**Laboratory notes: a nanobody against a pentatricopeptide repeat protein**

An exposed phenylalanine on a target helix lay at the center of this site, and five residues of the starting binder touched it. The target was a pentatricopeptide repeat-containing protein from Symbiodinium, possibly one domain of it. The binder was a nanobody of 118 residues, numbered sequentially along the chain rather than by an antibody scheme.

Target: MNELLSASVSRDGIKRALTSWGDGLLRARSAEGKKALQELAQRRPGAFCHVLDLVRAGEAPKTLPLRKKHVHTAILAFGKEQLWQQALRLFSAMPEAKLRPGVISFNATISALEKAVDF
Starting binder: QVKLEESGGGLVQAGGSLRLSCAASGRIFSNSIMGWFRQTPGKERELVAAIDPSGSNTHYADSVKGRFTISRDNAKSTVYLQMNSLKPEDTAVYYCAALPTLTYSAYWGPGTQVTVSS

Co-folded model of the target and the binder:
């Protein structure tokens, strides 16, 4: 899973890193998978967007332990970088990745917008 | 493309109420986060309240929680801000904003003045 943090920021690099684990290993080491996703979302939110894109396209491992909190972390990370458009894109992509947005999802998105929207 | 227009502002005594309305034209209202922002002279605009496209999730600034209520009527392409228990600190120009979830644009109304006298 540390391959995610060292992977290329490209979609193909992220895809290779995710598939190197395979479904069996991800199922057996779900806690490590969740931690790696959390670190990716926090440290490289642009690369994390590729994880979500792969999930939406059905190209990610079925057992990838993706959680709403990973998306929320990336949304907040974009807000800190004043990249509100990317934060809004992540929020809007949650349903297509089968992650139902809730109050925490909305609040994270609004927090990112407050910091960054230019009048 | 999108045009937003606020109404309902004015002068009110402390403890009073006002209801702001924002009518949107254009086709993107139903897929937009809608929000109310306010600005006092010399300060940046601050978020007051926001509501997601379905109306299921709302967010309020701490300073207005319990006093203000945001709602939307998607059939009328209109968002509302019910402001109760108004304080002089609520005096500001209030702006309606639309943030479409399918584009990277923000649309703003011209603003409406709310003045709360003590």
């Amino acid at each position: 899973m540390n391959e995610l943090l060292s992977a290329s920021v490209s979609r193909d690099g992220i895809k290779r890193a995710l598939t190197s684990w395979g479904d069996g290993l991800l199922r057996a080491r779900s806690a490590e998978g969740k931690k790696a996703l959390q670190e990716l979302a926090q440290r490289r939110p642009g690369a994390f967007c590729h994880v979500l894109d792969l999930v939406r396209a059905g190209e990610a491992p079925k057992t990838l332990p993706l959680r709403k909190k990973h998306v929320h972390t990336a949304i907040l990370a974009f807000g800190k970088e004043q990249l509100w458009q990317q934060a809004l894109r992540l929020f809007s992509a949650m349903p297509e990745a089968k992650l139902r947005p809730g109050v925490i999802s909305f609040n994270a998105t609004i927090s990112a917008l407050e910091k960054a929207v230019d009048f | 493309q999108v045009k937003l227009e606020e109404s309902g502002g004015g002068l009110v005594q402390a403890g009073g109420s006002l209801r702001l309305s924002c009518a949107a034209s254009g086709r993107i209202f139903s897929n937009s986060i809608m929000g109310w922002f306010r600005q006092t002279p010399g300060k940046e605009r601050e978020l007051v309240a926001a509501i997601d496209p379905s109306g299921s999730n709302t967010h309020y600034a701490d300073s207005v929680k319990g006093r203000f209520t945001i709602s939307r009527d998607n059939a009328k392409s209109t968002v509302y801000l019910q402001m109760n228990s108004l304080k002089p600190e609520d005096t500001a120009v209030y702006y309606c904003a639309a943030l479409p979830t399918l584009t990277y644009s923000a649309y703003w109304g011209p603003g409406t003045q709310v003045t709360v006298s003590s």

That phenylalanine was the target's Phe106. In the starting model, the binder's Ile33 (CDR1) and Ala50, Asp52, Asn57 and His59 (CDR2) all packed against it. CDR3 lay along a neighboring helix, where Tyr104 met the target's Gln85 and Arg89. No binding was measured; the structures and the outcomes below were both computed by a prediction model. Each variant was compared with the incumbent, the best design so far.

1. The variant carried p.Ile33Ala, p.Ala50Val, p.Leu99Pro and p.Ser105Thr. Ile33 had packed on the target's Phe91 and Phe106, and Ala50 on Phe106 and Ile110; Leu99 and Ser105 had made only marginal contacts, both near Trp84. Predicted affinity flag for the set: DOWN, plainly. The incumbent stayed. The model gave no reliable placement, so there were no new contacts to read. One inference is that alanine at 33 offered too little hydrophobic surface to the two phenylalanines.

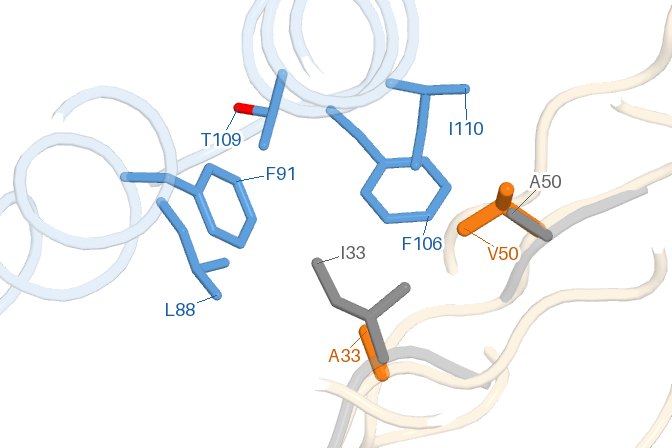
Close-up of p.Ile33Ala and p.Ala50Val, with the variant laid onto the earlier design's pose: old side chains gray, new ones orange, and the target's Leu88, Phe91, Phe106, Thr109 and Ile110 blue. Each close-up shows one of several predicted models, with close polar atoms joined by dashes; the discussion ignores those that don't recur across predictions.

2. The variant combined p.Ile33Leu, p.Asp52Gly and p.Tyr104Trp. Ile33 had packed on the target's Phe91 and Phe106, Asp52 on Phe106, and Tyr104 on Gln85 and Arg89, with a hydrogen bond to Arg89. The modeled complex suggested that the set loosened binding relative to the incumbent, which was retained. No dependable pose came back. The larger tryptophan may have fitted poorly at 104, though the three replacements were not separated.

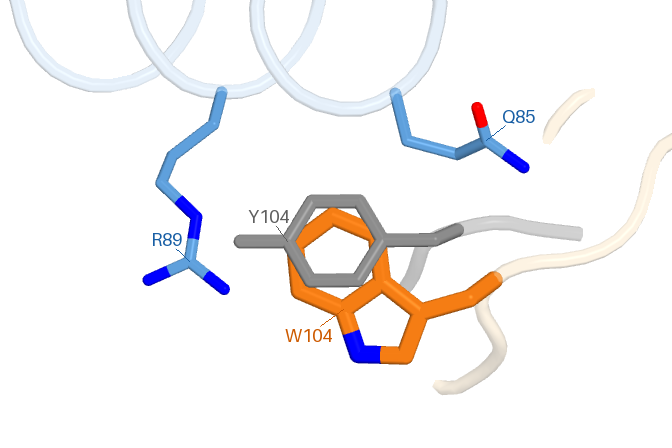
Close-up of p.Tyr104Trp, with the variant laid onto the earlier design's pose, beside the target's Gln85 and Arg89.

3. The replacements were p.Ile33Asn, p.Thr101Ser, p.Tyr104His and p.Ser105Ala. Ile33 and Tyr104 had the contacts already described; Thr101 had made a hydrogen bond through its own backbone to the target's Ser92, and Ser105 had grazed Trp84. What the set did, basically, was reduce predicted binding. The incumbent was unchanged. The pose was again too uncertain to give contacts. Polar asparagine was probably a poor partner for Phe91 and Phe106.

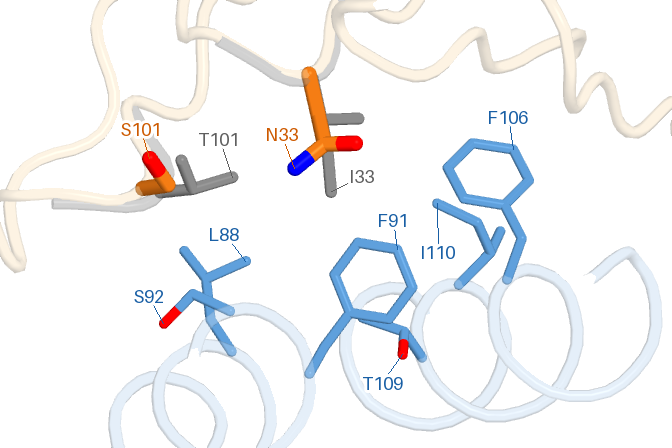
Close-up of p.Ile33Asn and p.Thr101Ser, with the variant laid onto the earlier design's pose, beside the target's Leu88, Phe91, Ser92, Phe106, Thr109 and Ile110.

4. Here p.Asp52Glu, p.Asn57Asp, p.Thr101Ile and p.Ser105Met were made together. Asp52 had packed on the target's Phe106. Asn57 had packed on Gly102 and Phe106, and its side chain had hydrogen-bonded to the backbone of Val103. Thr101 had its backbone bond to Ser92, and Ser105 its slight contact with Trp84. The variant was predicted to lose affinity, and the incumbent held. Its interface could not be placed with confidence. Aspartate may have put an unhelpful negative charge beside Phe106.

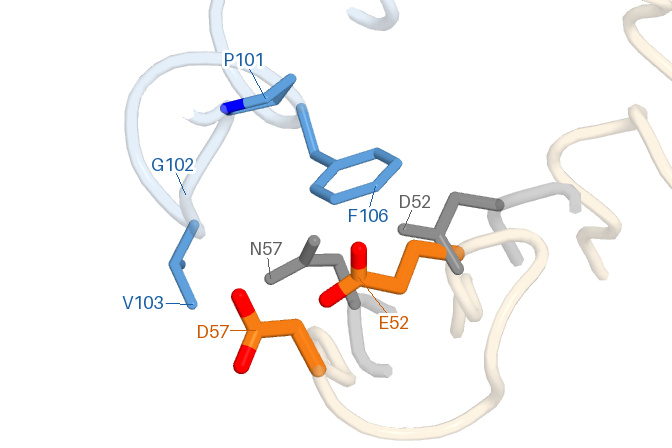
Close-up of p.Asn57Asp and p.Asp52Glu beside the target's Pro101, Gly102, Val103 and Phe106.

5. The variant held p.Leu99Phe, p.Tyr104Phe and p.Ser105Glu. Leu99 had only skimmed the target's Trp84, Leu88 and Leu113; Tyr104 had packed on Gln85 and Arg89 and hydrogen-bonded to Arg89; Ser105 had grazed Trp84. After these replacements, the binder showed a large predicted gain in affinity over the incumbent and took its place. Phe99 now packed on Trp84, Leu113 and Ala116. Phe104 packed on Leu88 and Arg89, with a backbone hydrogen bond to Gln85, while Glu105 still only grazed Trp84. Ile33 added Leu113 and Ala106 added Trp84, but Asn57 lost its bond to Val103. The larger aromatic ring at 99 probably covered more hydrophobic surface, although the gain belonged to the set.

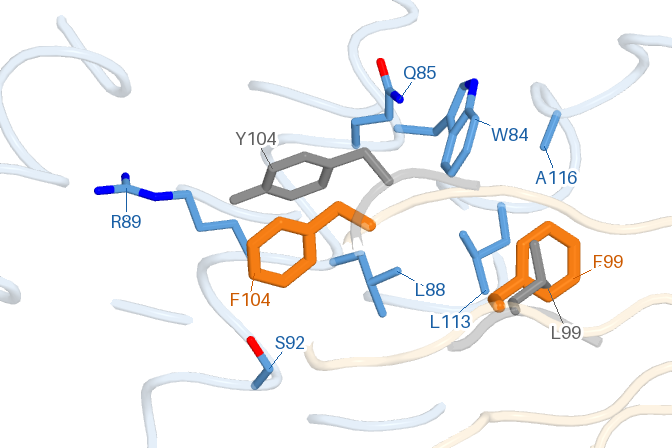
Close-up of p.Tyr104Phe and p.Leu99Phe beside the target's Trp84, Gln85, Leu88, Arg89, Ser92, Leu113 and Ala116.

6. Two replacements were made, p.Ile33Trp and p.Pro100Leu. Ile33 now packed on the target's Phe91, Phe106 and Leu113; Pro100 lay at the margin of Leu88. Record, as predicted: standing against the incumbent, the set underperformed it by a wide margin. The incumbent was kept. No trustworthy pose showed where the new side chains went. Tryptophan may have been too large for the space filled by Ile33.

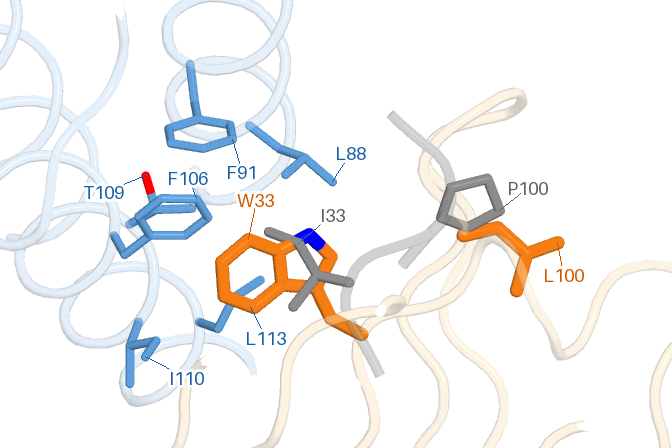
Close-up of p.Ile33Trp and p.Pro100Leu beside the target's Leu88, Phe91, Phe106, Thr109, Ile110 and Leu113.

7. The pair was p.Ala50Leu and p.Glu105Leu. Ala50 had packed on the target's Ile110, and Glu105 had only grazed Trp84. Predicted affinity flag for the pair: DOWN, by a large step. The incumbent stayed in place. The interface was not resolved well enough to list contacts. Leucine's extra bulk at 50 may have crowded the site, but Glu105 had changed as well.

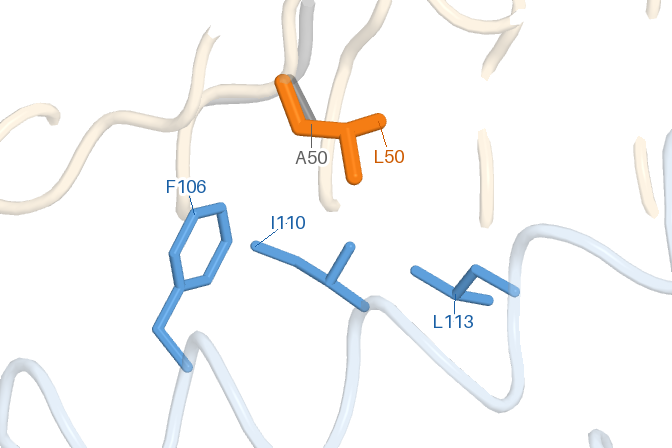
Close-up of p.Ala50Leu beside the target's Phe106, Ile110 and Leu113.

8. The variant brought in p.Asn57Ile and p.Thr101Leu. Asn57 had packed on the target's Phe106, and Thr101 had kept its backbone hydrogen bond to Ser92. The modeled complex suggested that the pair tightened binding relative to the incumbent, a plain gain, and the variant became the new incumbent. Ile57 packed on Gly102, Val103 and Phe106. Leu101 packed on Leu88, Phe91 and Ser92 in place of the backbone bond. Both replacements probably helped by adding hydrophobic contact, though their shares could not be divided.

9. Four replacements came together: p.Ile33Val, p.Ala50Val, p.Asp52Glu and p.Leu101Lys. Ile33 had packed on the target's Phe91, Phe106 and Leu113, Ala50 on Phe106 and Ile110, Asp52 on Phe106, and Leu101 on Leu88, Phe91 and Ser92. What the set did, basically, was reduce predicted binding severely. The incumbent remained. The model offered no firm pose. A charged lysine at 101 was probably ill matched to Leu88 and Phe91.

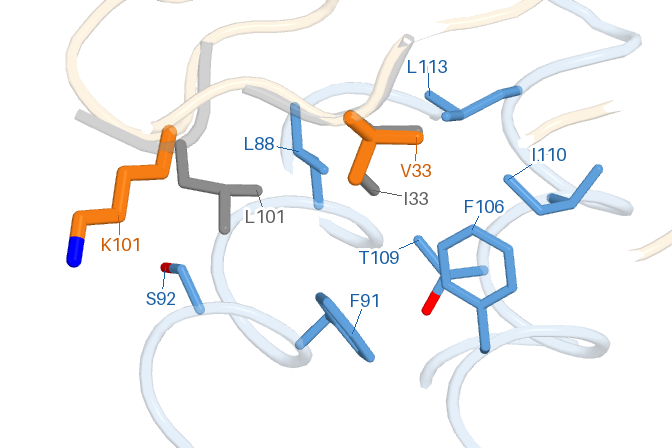
Close-up of p.Ile33Val and p.Leu101Lys, with the variant laid onto the earlier design's pose, beside the target's Leu88, Phe91, Ser92, Phe106, Thr109, Ile110 and Leu113.

10. The variant paired p.Phe99Met with p.Phe104Val. Phe99 had packed on the target's Leu113 and Ala116; Phe104 had packed on Leu88 and Arg89, with a backbone hydrogen bond to Gln85. The variant was predicted to lose much of its affinity, and the incumbent stood. Met99 packed on Phe119 instead. Val104 packed on Gln85 and Leu88, without the hydrogen bond or the Arg89 contact. Ile33 also lost Leu113, and Leu47 lost Ile110. The missing aromatic surface at both positions probably mattered.

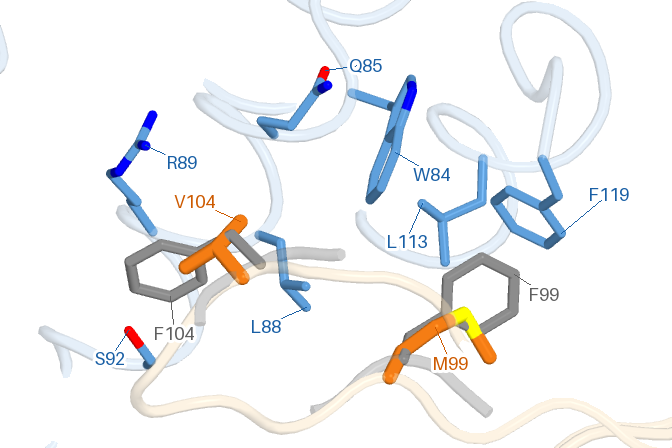
Close-up of p.Phe104Val and p.Phe99Met beside the target's Trp84, Gln85, Leu88, Arg89, Ser92, Leu113 and Phe119.

11. The replacements were p.His59Phe and p.Phe104Arg. His59 had packed on the target's Phe106 and Ile110 and hydrogen-bonded to Asn107; Phe104 had its Leu88 and Arg89 packing and its backbone bond to Gln85. After the pair, the binder showed a large predicted loss in affinity relative to the incumbent, which was kept. Phe59 held the packing but not the bond to Asn107. Arg104 retained all the listed contacts of Phe104, while Leu101 lost Phe91. Contacts alone did not explain so large a drop; repulsion between Arg104 and the target's Arg89 was a plausible contributor.

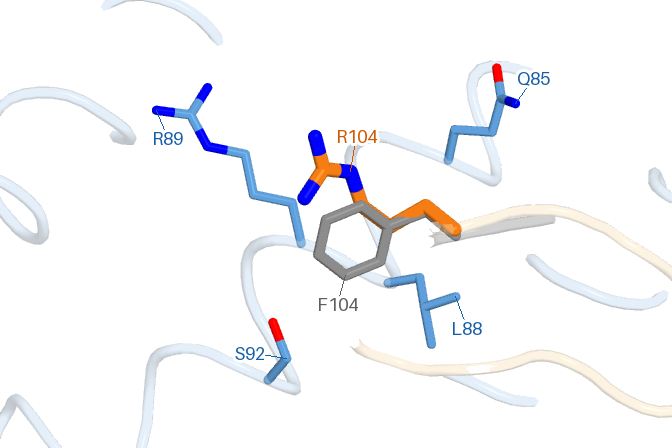
Close-up of p.Phe104Arg beside the target's Gln85, Leu88, Arg89 and Ser92.

12. The set was p.Ile33Lys, p.Asp52Tyr, p.Thr58Asp and p.Phe99Ile. Ile33 had packed on the target's Phe91, Phe106 and Leu113, Asp52 on Phe106, and Phe99 on Leu113 and Ala116; Thr58 had sat at the edge of Phe106 and Asn107. Record, as predicted: the set greatly underperformed the incumbent, which carried on. No pose was secure enough to interpret. Lysine's charge was probably unwelcome among the hydrophobic partners of Ile33.

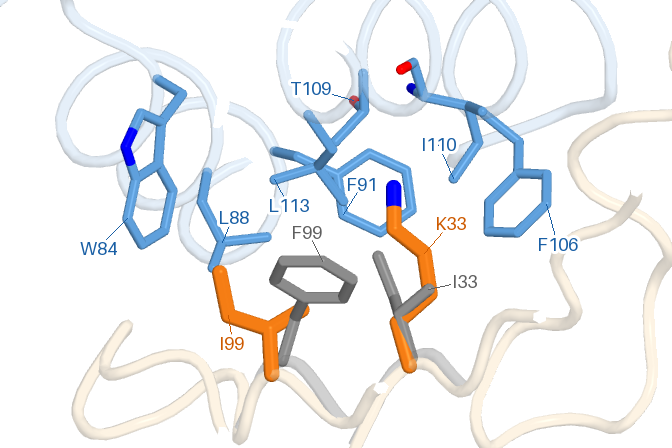
Close-up of p.Ile33Lys and p.Phe99Ile, with the variant laid onto the earlier design's pose, beside the target's Trp84, Leu88, Phe91, Phe106, Thr109, Ile110 and Leu113.

13. The variant joined p.Ile57Arg and p.Leu101Thr. Ile57 had packed on the target's Gly102, Val103 and Phe106, and Leu101 on Leu88, Phe91 and Ser92. Predicted affinity flag for the pair: DOWN, strongly. The incumbent was not replaced. Arg57 packed on Gly102 and Phe106, and its side chain hydrogen-bonded to the backbone of Pro101. Thr101 made a backbone hydrogen bond to Ser92. Ala50 lost Phe106. The new hydrogen bonds probably did not repay the hydrophobic contact given up.

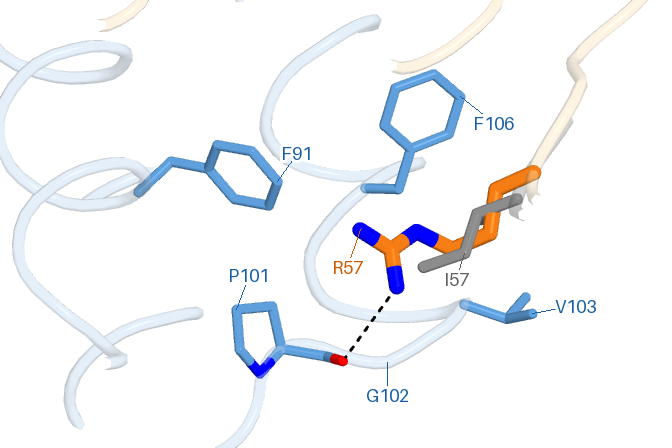
Close-up of p.Ile57Arg beside the target's Phe91, Pro101, Gly102, Val103 and Phe106.

14. Together came p.Ile33Leu, p.Ala50Val, p.Ile51Tyr and p.Phe104Asn. Ile33, Ala50 and Phe104 had their established contacts with the target's two helices, and Ile51 had brushed Phe106. The modeled complex suggested that the set loosened binding greatly relative to the incumbent, which was retained. The new arrangement was too uncertain to describe. Asparagine at 104 removed an aromatic ring, a likely handicap, but not one isolated here.

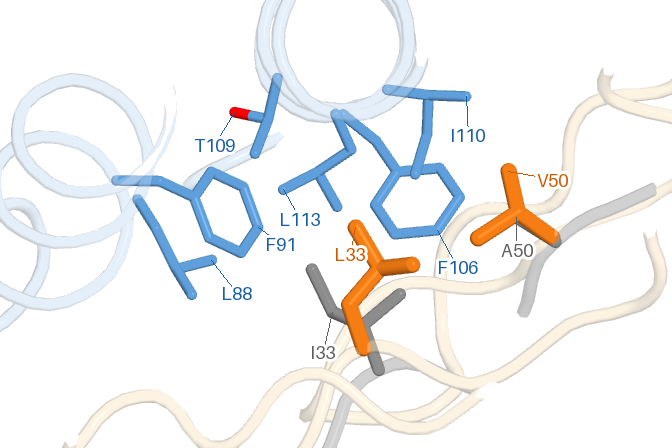
Close-up of p.Ile33Leu and p.Ala50Val, with the variant laid onto the earlier design's pose, beside the target's Leu88, Phe91, Phe106, Thr109, Ile110 and Leu113.

15. The variant took p.Ile57Phe, p.Pro100Ser, p.Phe104Tyr and p.Glu105Ser. Ile57 had packed on the target's Gly102, Val103 and Phe106, and Phe104 on Leu88 and Arg89, with its backbone bond to Gln85; Pro100 and Glu105 had been marginal, near Leu88 and Trp84. What the set did, basically, was boost predicted binding, by a plain margin, and it became the incumbent. Phe57 added Pro101 to its contacts. Tyr104 kept those of Phe104 and gained a hydrogen bond to Ser92. Ser100 and Ser105 remained peripheral. Leu47 lost Ile110 and Ala50 lost Phe106. The larger ring at 57 probably helped, though it was not tested alone.

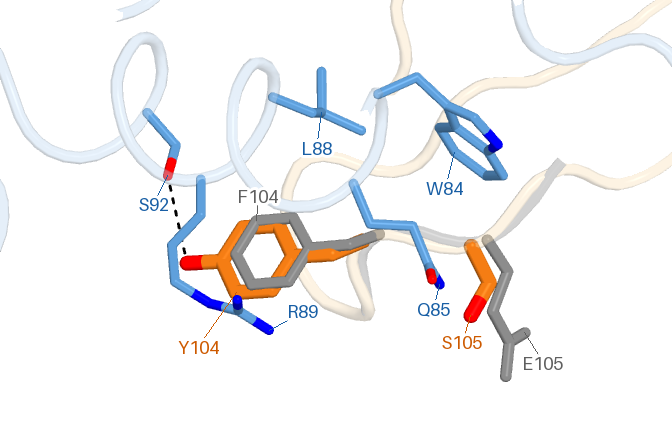
Close-up of p.Phe104Tyr and p.Glu105Ser beside the target's Trp84, Gln85, Leu88, Arg89 and Ser92.

16. Only p.Ile33Val and p.Ala50Leu were made. Ile33 had packed on the target's Phe91, Phe106 and Leu113, and Ala50 on Ile110. The variant was predicted to lose a great deal of affinity, so the incumbent was kept. Val33 still met Phe106 and Leu113 but not Phe91, Leu50 still met Ile110, and His59 lost its hydrogen bond to Asn107. The shorter valine probably explained the missing Phe91 contact, but not necessarily the whole loss.

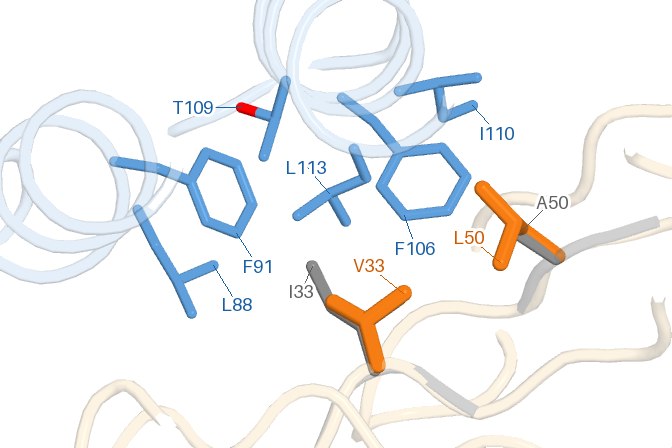
Close-up of p.Ile33Val and p.Ala50Leu beside the target's Leu88, Phe91, Phe106, Thr109, Ile110 and Leu113.

17. The set was p.Ile28Thr, p.Phe57Asn, p.Ser100Pro and p.Ala106Ser. Phe57 had packed on the target's Pro101, Gly102, Val103 and Phe106, and Ala106 on Trp84; Ser100 had been marginal at Leu88, and Ile28 had no steady contact. After the set, the binder showed a plain predicted loss in affinity relative to the incumbent, which stayed. Asn57 kept only Phe106, and Ser106 barely met Trp84. Thr28 and Pro100 changed little locally. Leu47 regained Ile110 and Ala50 regained Phe106, but Tyr104 lost its bond to Ser92. The smaller, polar Asn57 probably left hydrophobic surface uncovered.

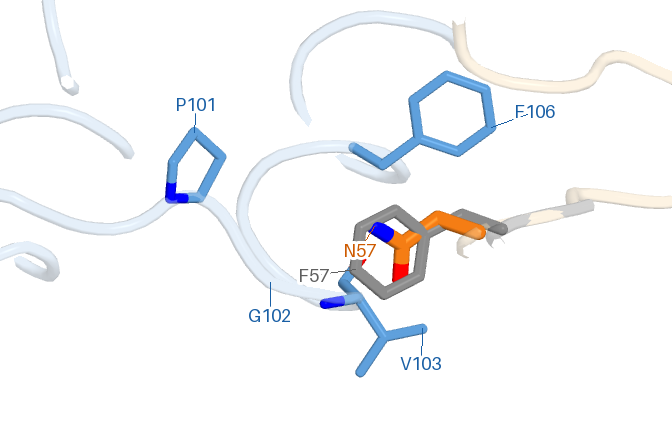
Close-up of p.Phe57Asn beside the target's Pro101, Gly102, Val103 and Phe106.

18. The variant combined p.Phe57Leu, p.Phe99Pro, p.Leu101Phe and p.Tyr104Ile. Phe57 had spanned the target's Pro101 to Phe106, Phe99 had packed on Leu113 and Ala116, Leu101 on Leu88, Phe91 and Ser92, and Tyr104 on Leu88 and Arg89, with hydrogen bonds to Gln85 and Ser92. Record, as predicted: the set underperformed the incumbent by a wide margin and was not adopted. The whole pose shifted. Leu57 kept Val103 and Phe106, Pro99 met Leu88, Phe101 had no steady contact, and Ile104 only brushed Gln85 and Gln86. Ile33 exchanged Leu113 for Thr109. Losing aromatic rings at 57, 99 and 104 together probably weakened the anchoring.

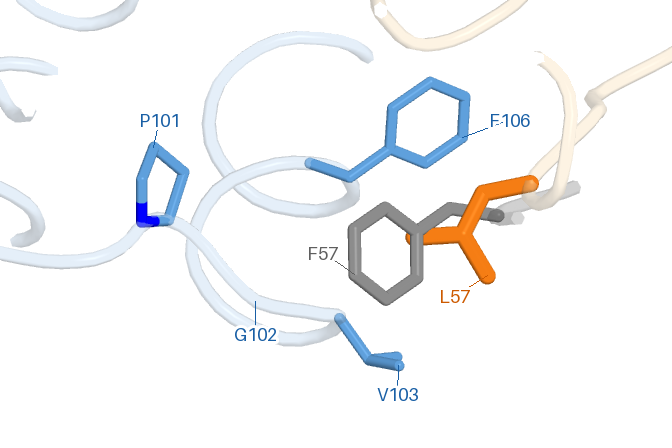
Close-up of p.Phe57Leu beside the target's Pro101, Gly102, Val103 and Phe106.

19. The replacements were p.Phe99Tyr, p.Leu101Ala and p.Tyr104Gln. Phe99, Leu101 and Tyr104 had the same contacts as before the previous variant. Predicted affinity flag for the set: DOWN, plainly. The incumbent was retained. Tyr99 packed on the target's Trp84 and Leu113, Ala101 on Leu88 alone, and Gln104 on Gln85 alone; Ile33 gained Leu88. The small alanine probably could not cover Phe91 as leucine had, and Gln104 had lost both hydrogen bonds.

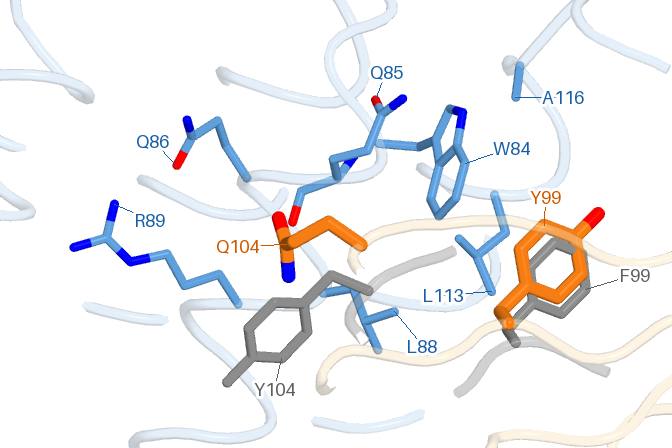
Close-up of p.Tyr104Gln and p.Phe99Tyr beside the target's Trp84, Gln85, Gln86, Leu88, Arg89, Leu113 and Ala116.

The best design overall was therefore the variant from paragraph 15, predicted to be far better than the start. It differed from the starting binder by p.Asn57Phe, p.Leu99Phe, p.Pro100Ser and p.Thr101Leu; positions 104 and 105 had returned to their original Tyr and Ser.

Final binder: QVKLEESGGGLVQAGGSLRLSCAASGRIFSNSIMGWFRQTPGKERELVAAIDPSGSFTHYADSVKGRFTISRDNAKSTVYLQMNSLKPEDTAVYYCAAFSLLTYSAYWGPGTQVTVSS

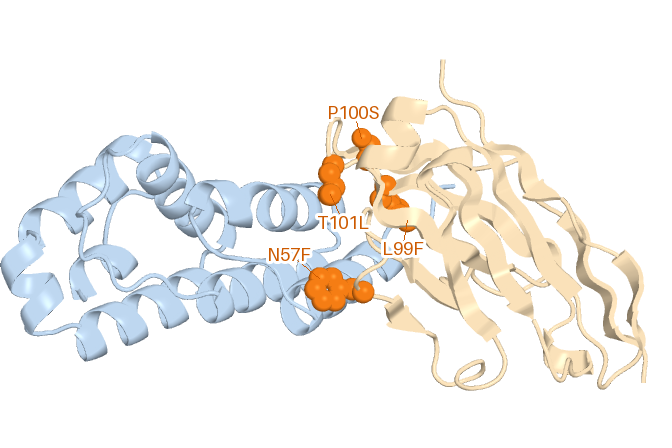
The whole final complex, with the target pale blue, the binder pale orange, and the side chains that differ from the start shown as orange spheres.

What this target wanted, according to the predictions, was a largely hydrophobic binding face with aromatic side chains at chosen points. Every variant changed several residues, so these lessons describe positions in context, not isolated effects.

At binder position 57, the predictions favored a broad hydrophobic side chain: Ile and then Phe arrived in improved sets, while sets bringing Asp, Arg, Asn or Leu fell. Phe at 99 supplied contact with the target's Leu113 and Ala116; Met, Ile, Pro and Tyr came in weaker sets, although Tyr kept much of the packing. Leu at 101 suited Leu88 and Phe91, whereas Lys, Thr, Ala and Phe appeared in losing sets. At 104, Phe and Tyr both served, and Tyr could add a hydrogen bond to Ser92.

Ile33 and Ala50 were best left alone. Every set that altered either one fell, including those with conservative changes, though none tested them singly. His59 was worth keeping for its bond to Asn107, on thinner evidence. Positions 100 and 105 stayed at the margin, and their contacts gave little basis for a preference.

The predictions advised against charge at 33, 57 and 101, against arginine at 104 near the target's Arg89, and against giving up hydrophobic contact merely to gain a hydrogen bond.